The target is a DUF3775 domain-containing protein from Pigmentiphaga litoralis, and the sequence used here may be one domain of it.

Target sequence: MSDVISPTLRRFLDQLIAIDARKHHVDAAGLASAASVAATAGDSADAAIAAPRTTLDVLDALPNDDVCRVAALTWVGRGDFPTFAEAYDYAKLDLQIRGKGTLIATIVQKPLFELVPAALRKLKLV

Its binding site is mostly helical, with a short loop along one side, and mixes aromatic and aliphatic side chains with charged ones. The binder is a 63-residue miniprotein.

Starting binder sequence: SPAELIVREIIEKYLETGASLDDIRMFLFRAINRRYPGLSKEEKDRLFKEAAKRIEEYIRKNA

The two are predicted to dock like this:
């Protein structure tokens, strides 16, 4: 069970959760990061504003097997499969049929900040 | 044929529930595992690909 989520993948999962949570909290609270941007709007010419890394950027960087693991976690978290093993097998088949980009598109539209932690709790990985 | 039986089962489930195509694909995968546990992974994958194509075409034509 612990071999399902490597330490490296766990770090990326934490990034995905944090990115998705910030997006949802910003939208829900109506608190754009305008105050933070204004506070960092110094005279530094080297402080060009880089777009924040998105969940898409993180998922694009992952190996195919890890994208499948993330997809499987979202389905376990939602309750679509009783086990991670079955969800992961389905994800690999889906990736084979529809491709990495399509699978990532289904993941980025989900509430990752809820589903991934829910899956980790169900699997006793937290 | 196994494909015809599975397609009929999943279409009936679609008509009963109105499930999304993503959910229908997961229902199909699980139904194949339940109905045909003795098939190899390769045989199940082939059955899934054939059945999914027929089901998705049916749903798109009748949506």
């Amino acid at each position: 069970m612990s071999d399902v989520i490597s330490p490296t993948l766990r770090r990326f999962l934490d990034q995905l959760i944090a990115i998705d949570a910030r997006k949802h909290h910003v939208d829900a609270a109506g608190l754009a990061s305008a105050a933070s941007v204004a506070a960092t709007a110094g005279d530094s010419a080297d402080a060009a504003i880089a777009a924040p890394r998105t969940t898409l950027d993180v998922l694009d960087a992952l190996p195919n097997d890890d994208v499948c693991r993330v997809a499987a976690l979202t389905w376990v978290g939602r309750g679509d499969f009783p086990t991670f093993a079955e969800a992961y097998d389905y994800a690999k088949l889906d990736l084979q049929i529809r491709g990495k980009g399509t699978l990532i598109a289904t993941i980025v539209q989900k509430p990752l900040f809820e589903l991934v932690p829910a899956a980790l709790r169900k699997l006793k990985l937290v | 044929s196994p494909a015809e039986l599975i397609v009929r089962e999943i279409i009936e489930k679609y008509l009963e529930t109105g499930a999304s195509l993503d959910d229908i694909r997961m229902f199909l995968f699980r139904a194949i595992n339940r109905r045909y546990p003795g098939l190899s992974k390769e045989e199940k994958d082939r059955l899934f690909k054939e059945a999914a194509k027929r089901i998705e075409e049916y749903i798109r034509k009748n949506a």

All structures and binding outcomes described here come from computational prediction, not from experiment.

The target offers a nonpolar surface made of W75, F81, Y90, L93 and I97, with the basic R78, R98 and K110 and the acidic D80, E86, D89 and D94 nearby. The binder meets it with its second helix, carrying D22, D23, R25, M26, F29, R30 and N33, and its third, carrying D45, F48 and K49. Each trial makes substitutions in the binder and is compared with the working design, the best one so far.

Trial 1 makes M26W, which is predicted to bind far worse. The original methionine lies against the target's W75, D80, F81 and Y90, whereas with tryptophan no reliable bound arrangement emerges. A rigid double ring probably cannot fit where a slender, flexible chain does. The binder keeps M26.

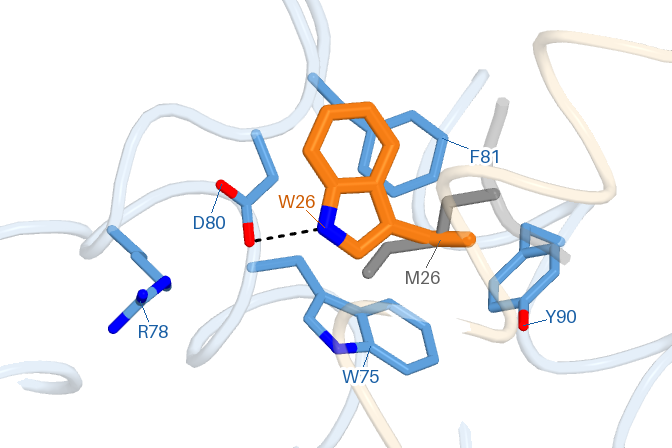
M26W beside target W75, D80, F81 and Y90, with the old side chain in gray, the new one in orange and target residues in blue. Only one of the repeated predictions is pictured each time, with dashes for its possible hydrogen bonds; the description keeps to bonds found in a majority of the models.

Trial 2 pairs R25E with R30Y, and the combination is expected to hurt. R25 forms a salt bridge with target D94 and rests against R98, while glutamate finds no lasting partner. Tyrosine at 30 packs against target F81 and Y90 but lacks the arginine's hydrogen bond to the D80 backbone.

The binder also shifts. Its Y14 and T17 reach target D80 and R78, respectively, while D22 and D23 lose their salt bridges and M26 leaves D80. The new contacts apparently do not repay these losses, and neither substitution is kept.

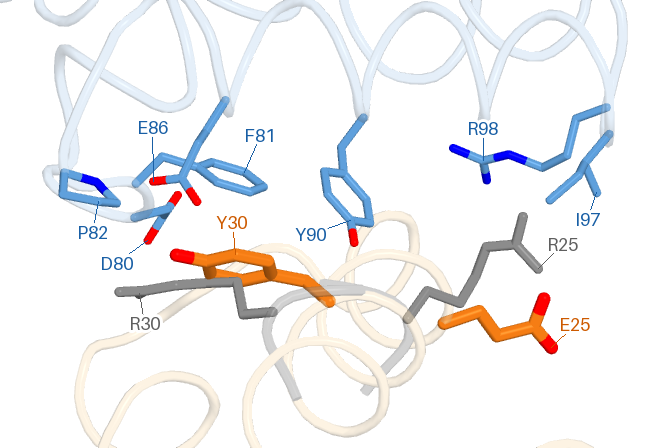
R25E and R30Y near target D80, F81, Y90 and R98.

In trial 3, F29M and K49W together are computed to be highly unfavorable. F29 normally spreads across the target's F81, E86, D89, Y90 and L93, and K49 lies against I97. The variant has no trustworthy placement on the target. Losing the broad aromatic ring could explain this, but so could adding a bulky tryptophan. Both are dropped.

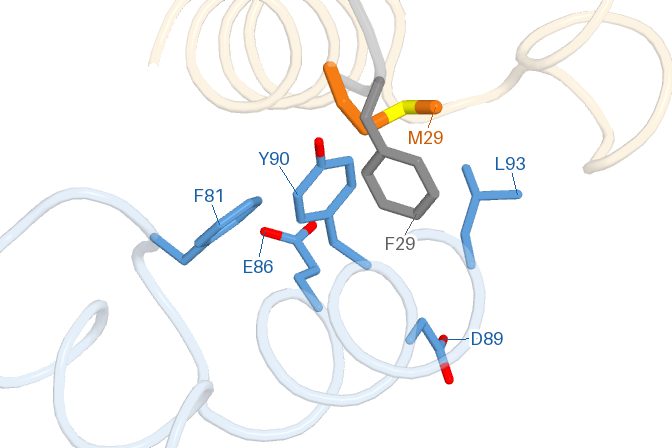
F29M among target F81, E86, D89, Y90 and L93.

Trial 4 tests R30H alone, and it is predicted to bind worse. Like arginine, histidine hydrogen-bonds to the backbone of target D80 and packs against F81, and binder K49 even gains a hydrogen bond to target Q96. The contacts therefore do not explain the decline, though arginine's positive charge may suit the acidic surroundings. R30 stays.

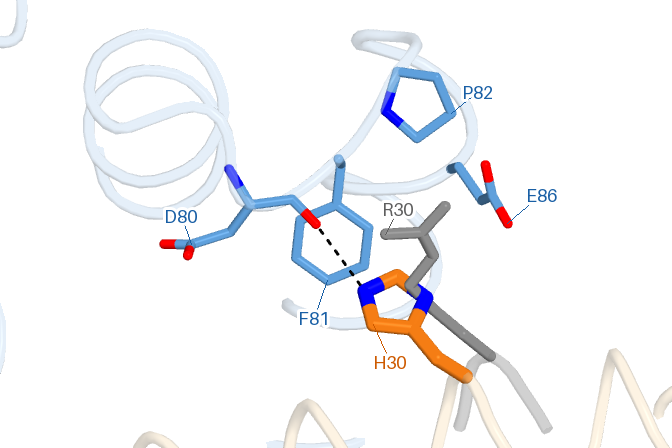
R30H next to target D80, F81, P82 and E86.

Trial 5 introduces M26I, which is computed to be favorable. Isoleucine touches the same target residues as methionine: W75, D80, F81 and Y90. Any gain presumably comes from the quality of the fit, since a compact, branched side chain can fill a small hollow while giving up less freedom of movement. I26 enters the working design.

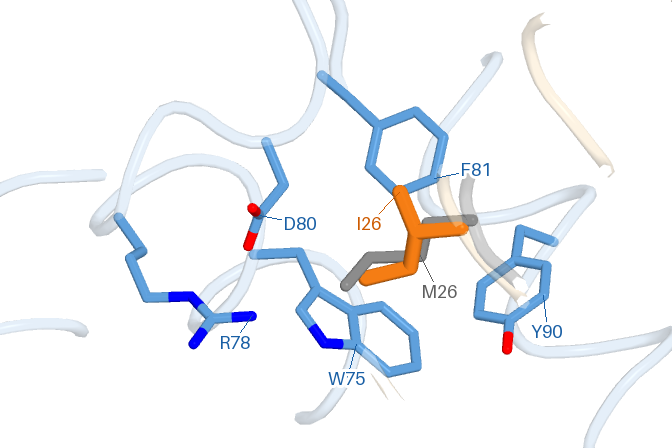
M26I among target W75, R78, D80, F81 and Y90.

With D22S and D23L, trial 6 is expected to hurt badly. The binder's D22 pairs with target R98, and D23 with R78. Serine merely grazes target Y90, and leucine makes no consistent contact. Removing both negative charges leaves these arginines without their binder partners, a likely cause, although the cost cannot be divided between the substitutions. Both aspartates are retained.

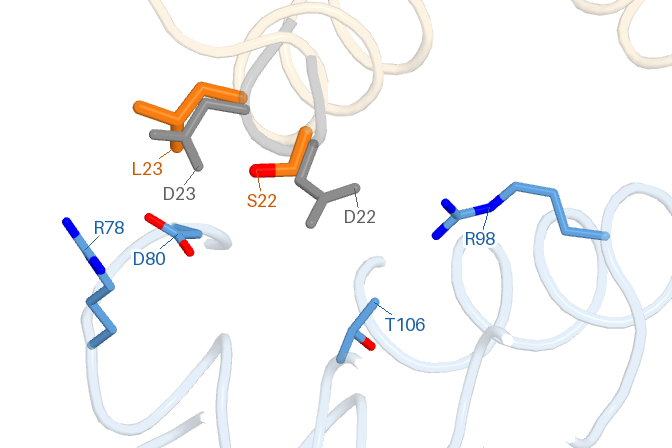
D22S and D23L near target R78, D80 and R98.

Trial 7 tries F29L, and the variant is predicted to bind much worse. In the working design the phenylalanine contacts target F81, D89, Y90 and L93; with leucine, the complex cannot be modelled with confidence. Because this substitution stands alone, it suggests that being hydrophobic is not enough here and that the ring's size and flat shape matter. F29 remains.

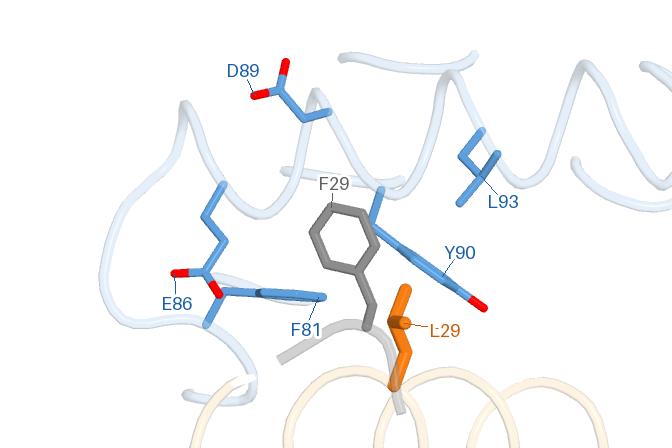
F29L beside target F81, D89, Y90 and L93.

K49I, in trial 8, is computed to be roughly neutral. Lysine and isoleucine both lie against target I97. Lysine has a long hydrocarbon stretch below its charged tip, which may already supply all the packing this spot rewards. The working design keeps K49.

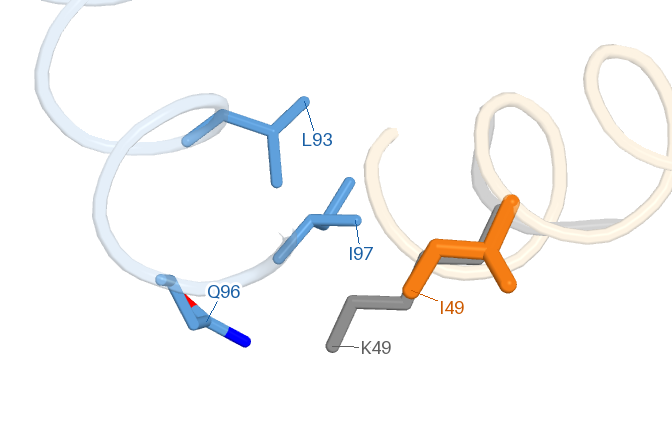
K49I near target L93, Q96 and I97.

Trial 9 makes F29Q, which is computed to be strongly unfavorable. The ring's contacts with target F81, D89, Y90 and L93 give way to an uncertain docking position. Glutamine probably covers too little of this surface, and burying its polar amide would be costly without hydrogen-bond partners. It is discarded.

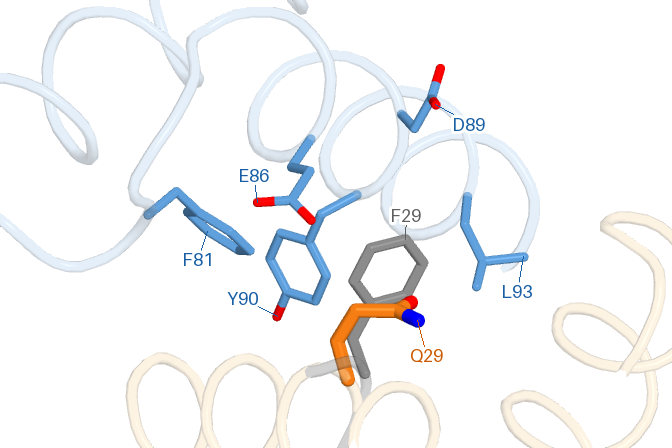
F29Q among target F81, E86, D89, Y90 and L93.

Trial 10 combines D23T and D45N and is expected to make little difference. Threonine only brushes target R78, giving up the aspartate's salt bridge but also removing a negative charge close to target D80. Asparagine at 45 packs on target L93 as aspartate does, and binder K41 gains a salt bridge with target D89. These gains and losses may cancel, or each may be small. The working design is unchanged.

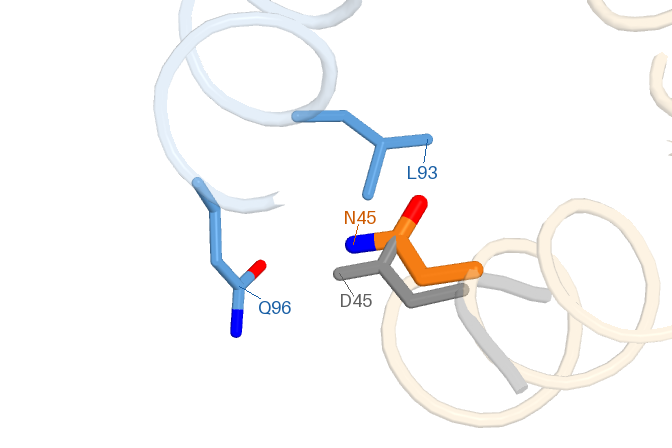
D45N next to target L93 and Q96.

In trial 11, the pair R25L and F48W is predicted to bind far worse. Leucine rests against target R98 but loses the arginine's salt bridge with D94 and its packing on Y90. Tryptophan at 48 touches target Y90, L93 and I97, just as phenylalanine does, and binder D22 gains a hydrogen bond to target T106. The missing arginine contacts are the visible loss, but the larger ring may also fit poorly. Neither is adopted.

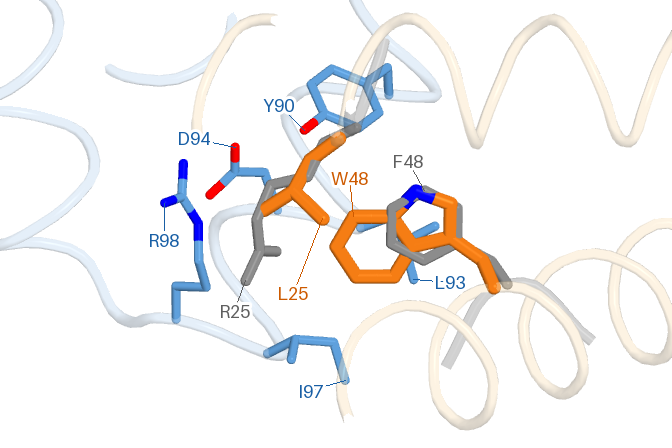
R25L and F48W with target Y90, L93, D94, I97 and R98.

Trial 12 brings F29I together with K49N, a combination expected to hurt severely. No dependable complex is obtained, so nothing can be said about what replaces F29's contacts around target Y90 or K49's with I97. Leucine and glutamine at 29 each have this effect alone, which makes the lost ring the likelier cause, though asparagine at 49 is not tested separately. Both are set aside.

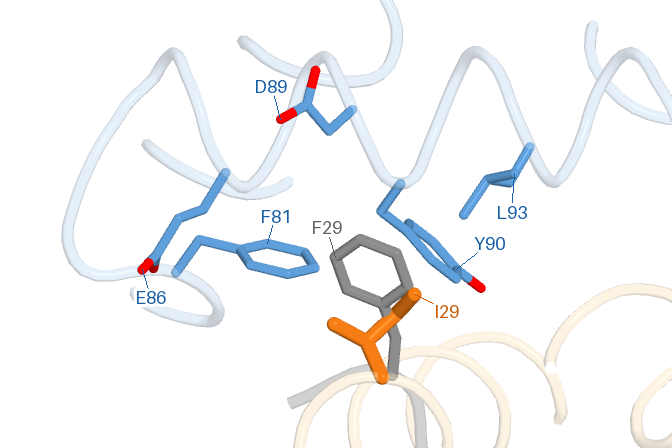
F29I beside target F81, D89, Y90 and L93.

Trial 13 makes D22E and D45N, and the result is predicted to bind better. Aspartate at 22 pairs with target R98. Glutamate, one carbon longer, instead forms salt bridges with target R78 and K110 and a hydrogen bond to W75. N45 still packs on target L93, and binder K41 again pairs with D89, though it also sits near the like-charged target K92.

The glutamate's new partners are an appealing explanation, since D45N brings no net gain in trial 10. There it is paired with D23T, however, so neither substitution is isolated. E22 and N45 both join I26 in the working design.

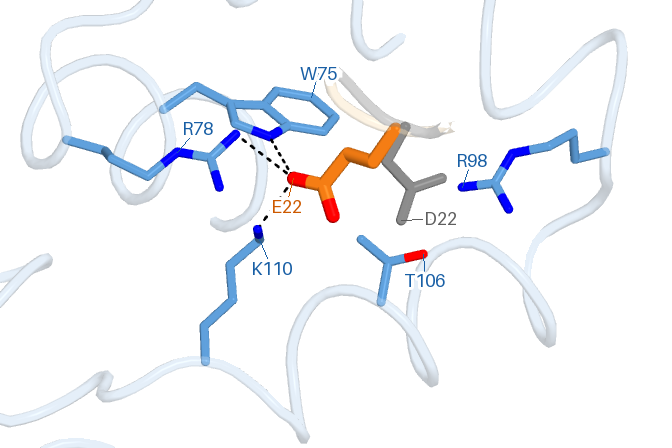
D22E among target W75, R78, R98 and K110.

Trial 14 tests I26L with R30K, which together are computed to be unfavorable. Leucine keeps the contacts with target W75, D80, F81 and Y90, and lysine keeps the D80 backbone hydrogen bond and the packing on F81. The visible change is elsewhere, as binder E22 loses its salt bridge to target R78. Small differences in shape may disturb that neighboring pair, but either substitution could be responsible. I26 and R30 stay.

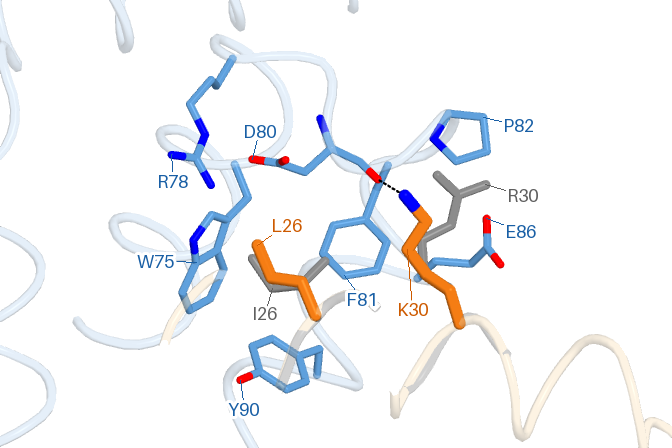
I26L and R30K near target W75, R78, D80, F81 and Y90.

For trial 15, E22I and R30K are predicted to bind much worse. Isoleucine cannot reproduce the glutamate's polar bonds to target W75, R78 and K110, and only skims Y90. Lysine at 30 again preserves the arginine's contacts. The decline is steeper than in trial 14, which shares R30K, so the lost negative charge at 22 probably accounts for much of it. Neither is carried forward.

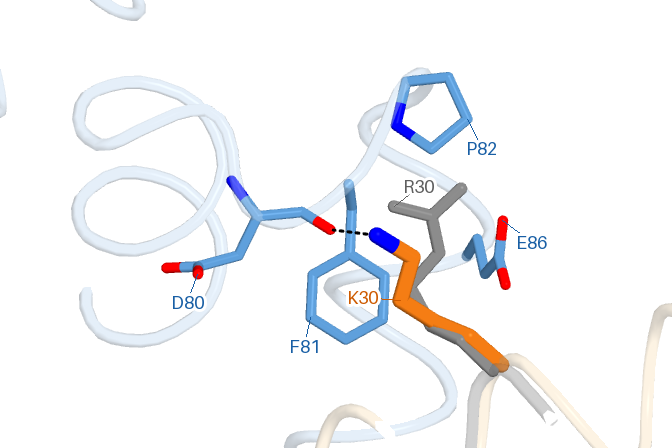
R30K beside target D80, F81, P82 and E86.

Trial 16 makes I26S, which is expected to hurt greatly. Isoleucine nestles among target W75, D80, F81 and Y90, but the serine variant has no well-defined bound position. A small, polar side chain likely leaves this aromatic hollow unfilled. Taken with the tryptophan of trial 1, this points to a space that suits a medium-sized nonpolar residue. I26 is retained.

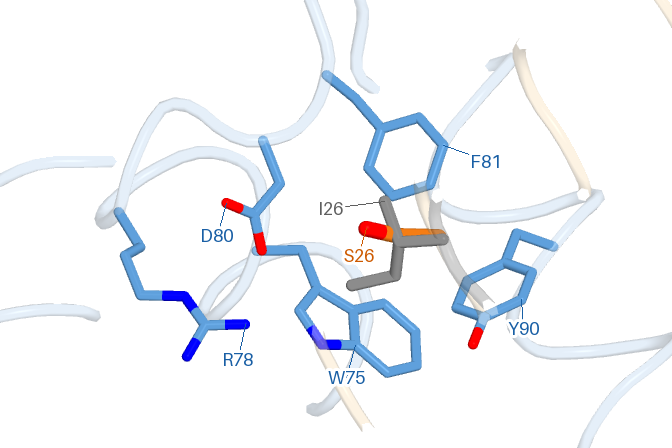
I26S among target W75, D80, F81 and Y90.

Trial 17 combines F29W and R30H and is computed to be unfavorable. Tryptophan holds on to target F81, E86 and Y90 but loses D89 and L93, while histidine keeps the arginine's contacts. Elsewhere, binder N33 loses its hydrogen bond to target E86, R25 moves its packing from Y90 to R98, E22 touches T106, and K41 is no longer close to K92.

The complex stays defined, unlike with the nonaromatic residues at 29, which supports a preference for a ring. Since R30H alone is predicted to hurt, the tryptophan's own cost is unclear. Both are left out.

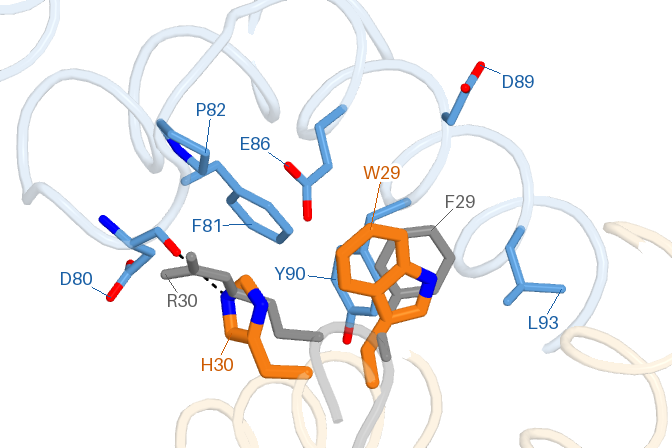
F29W and R30H with target D80, F81, E86, D89, Y90 and L93.

The best design overall is that of trial 13, carrying D22E, M26I and D45N. It is predicted to bind better than the starting design, and its interface is modelled with confidence.

Final binder sequence: SPAELIVREIIEKYLETGASLEDIRIFLFRAINRRYPGLSKEEKNRLFKEAAKRIEEYIRKNA

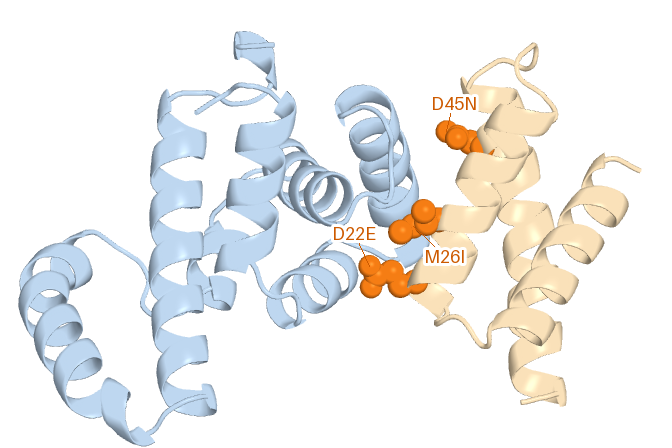
The whole final complex, with the target in pale blue, the binder in pale orange and the side chains that differ from the start as orange spheres.

The predictions favor a binder that covers the target's aromatic surface with closely fitted side chains. Binder position 29 is best served by phenylalanine, lying across target F81, Y90 and L93, and every nonaromatic replacement tried accompanies a large predicted loss. Position 26 prefers a medium-sized hydrophobic residue against target W75, F81 and Y90, with isoleucine the best tested and both tryptophan and serine to be avoided. F48 extends this packing to target L93 and I97, and nothing here supports enlarging it.

Around that core, the predictions favor an acid at binder position 22, with glutamate reaching target W75, R78 and K110 in the best design. Arginine is the preferred residue at 30, against the target's D80 backbone and F81. It is also the safer choice at 25, beside target Y90, although its replacements are tested only in pairs and its D94 salt bridge is absent from the final model. Binder positions 23 and 45 appear more tolerant, and 49 accepts lysine or isoleucine. The changes most clearly disfavored are those that remove the ring at 29, overfill or underfill the space at 26, or take away the negative charge at 22.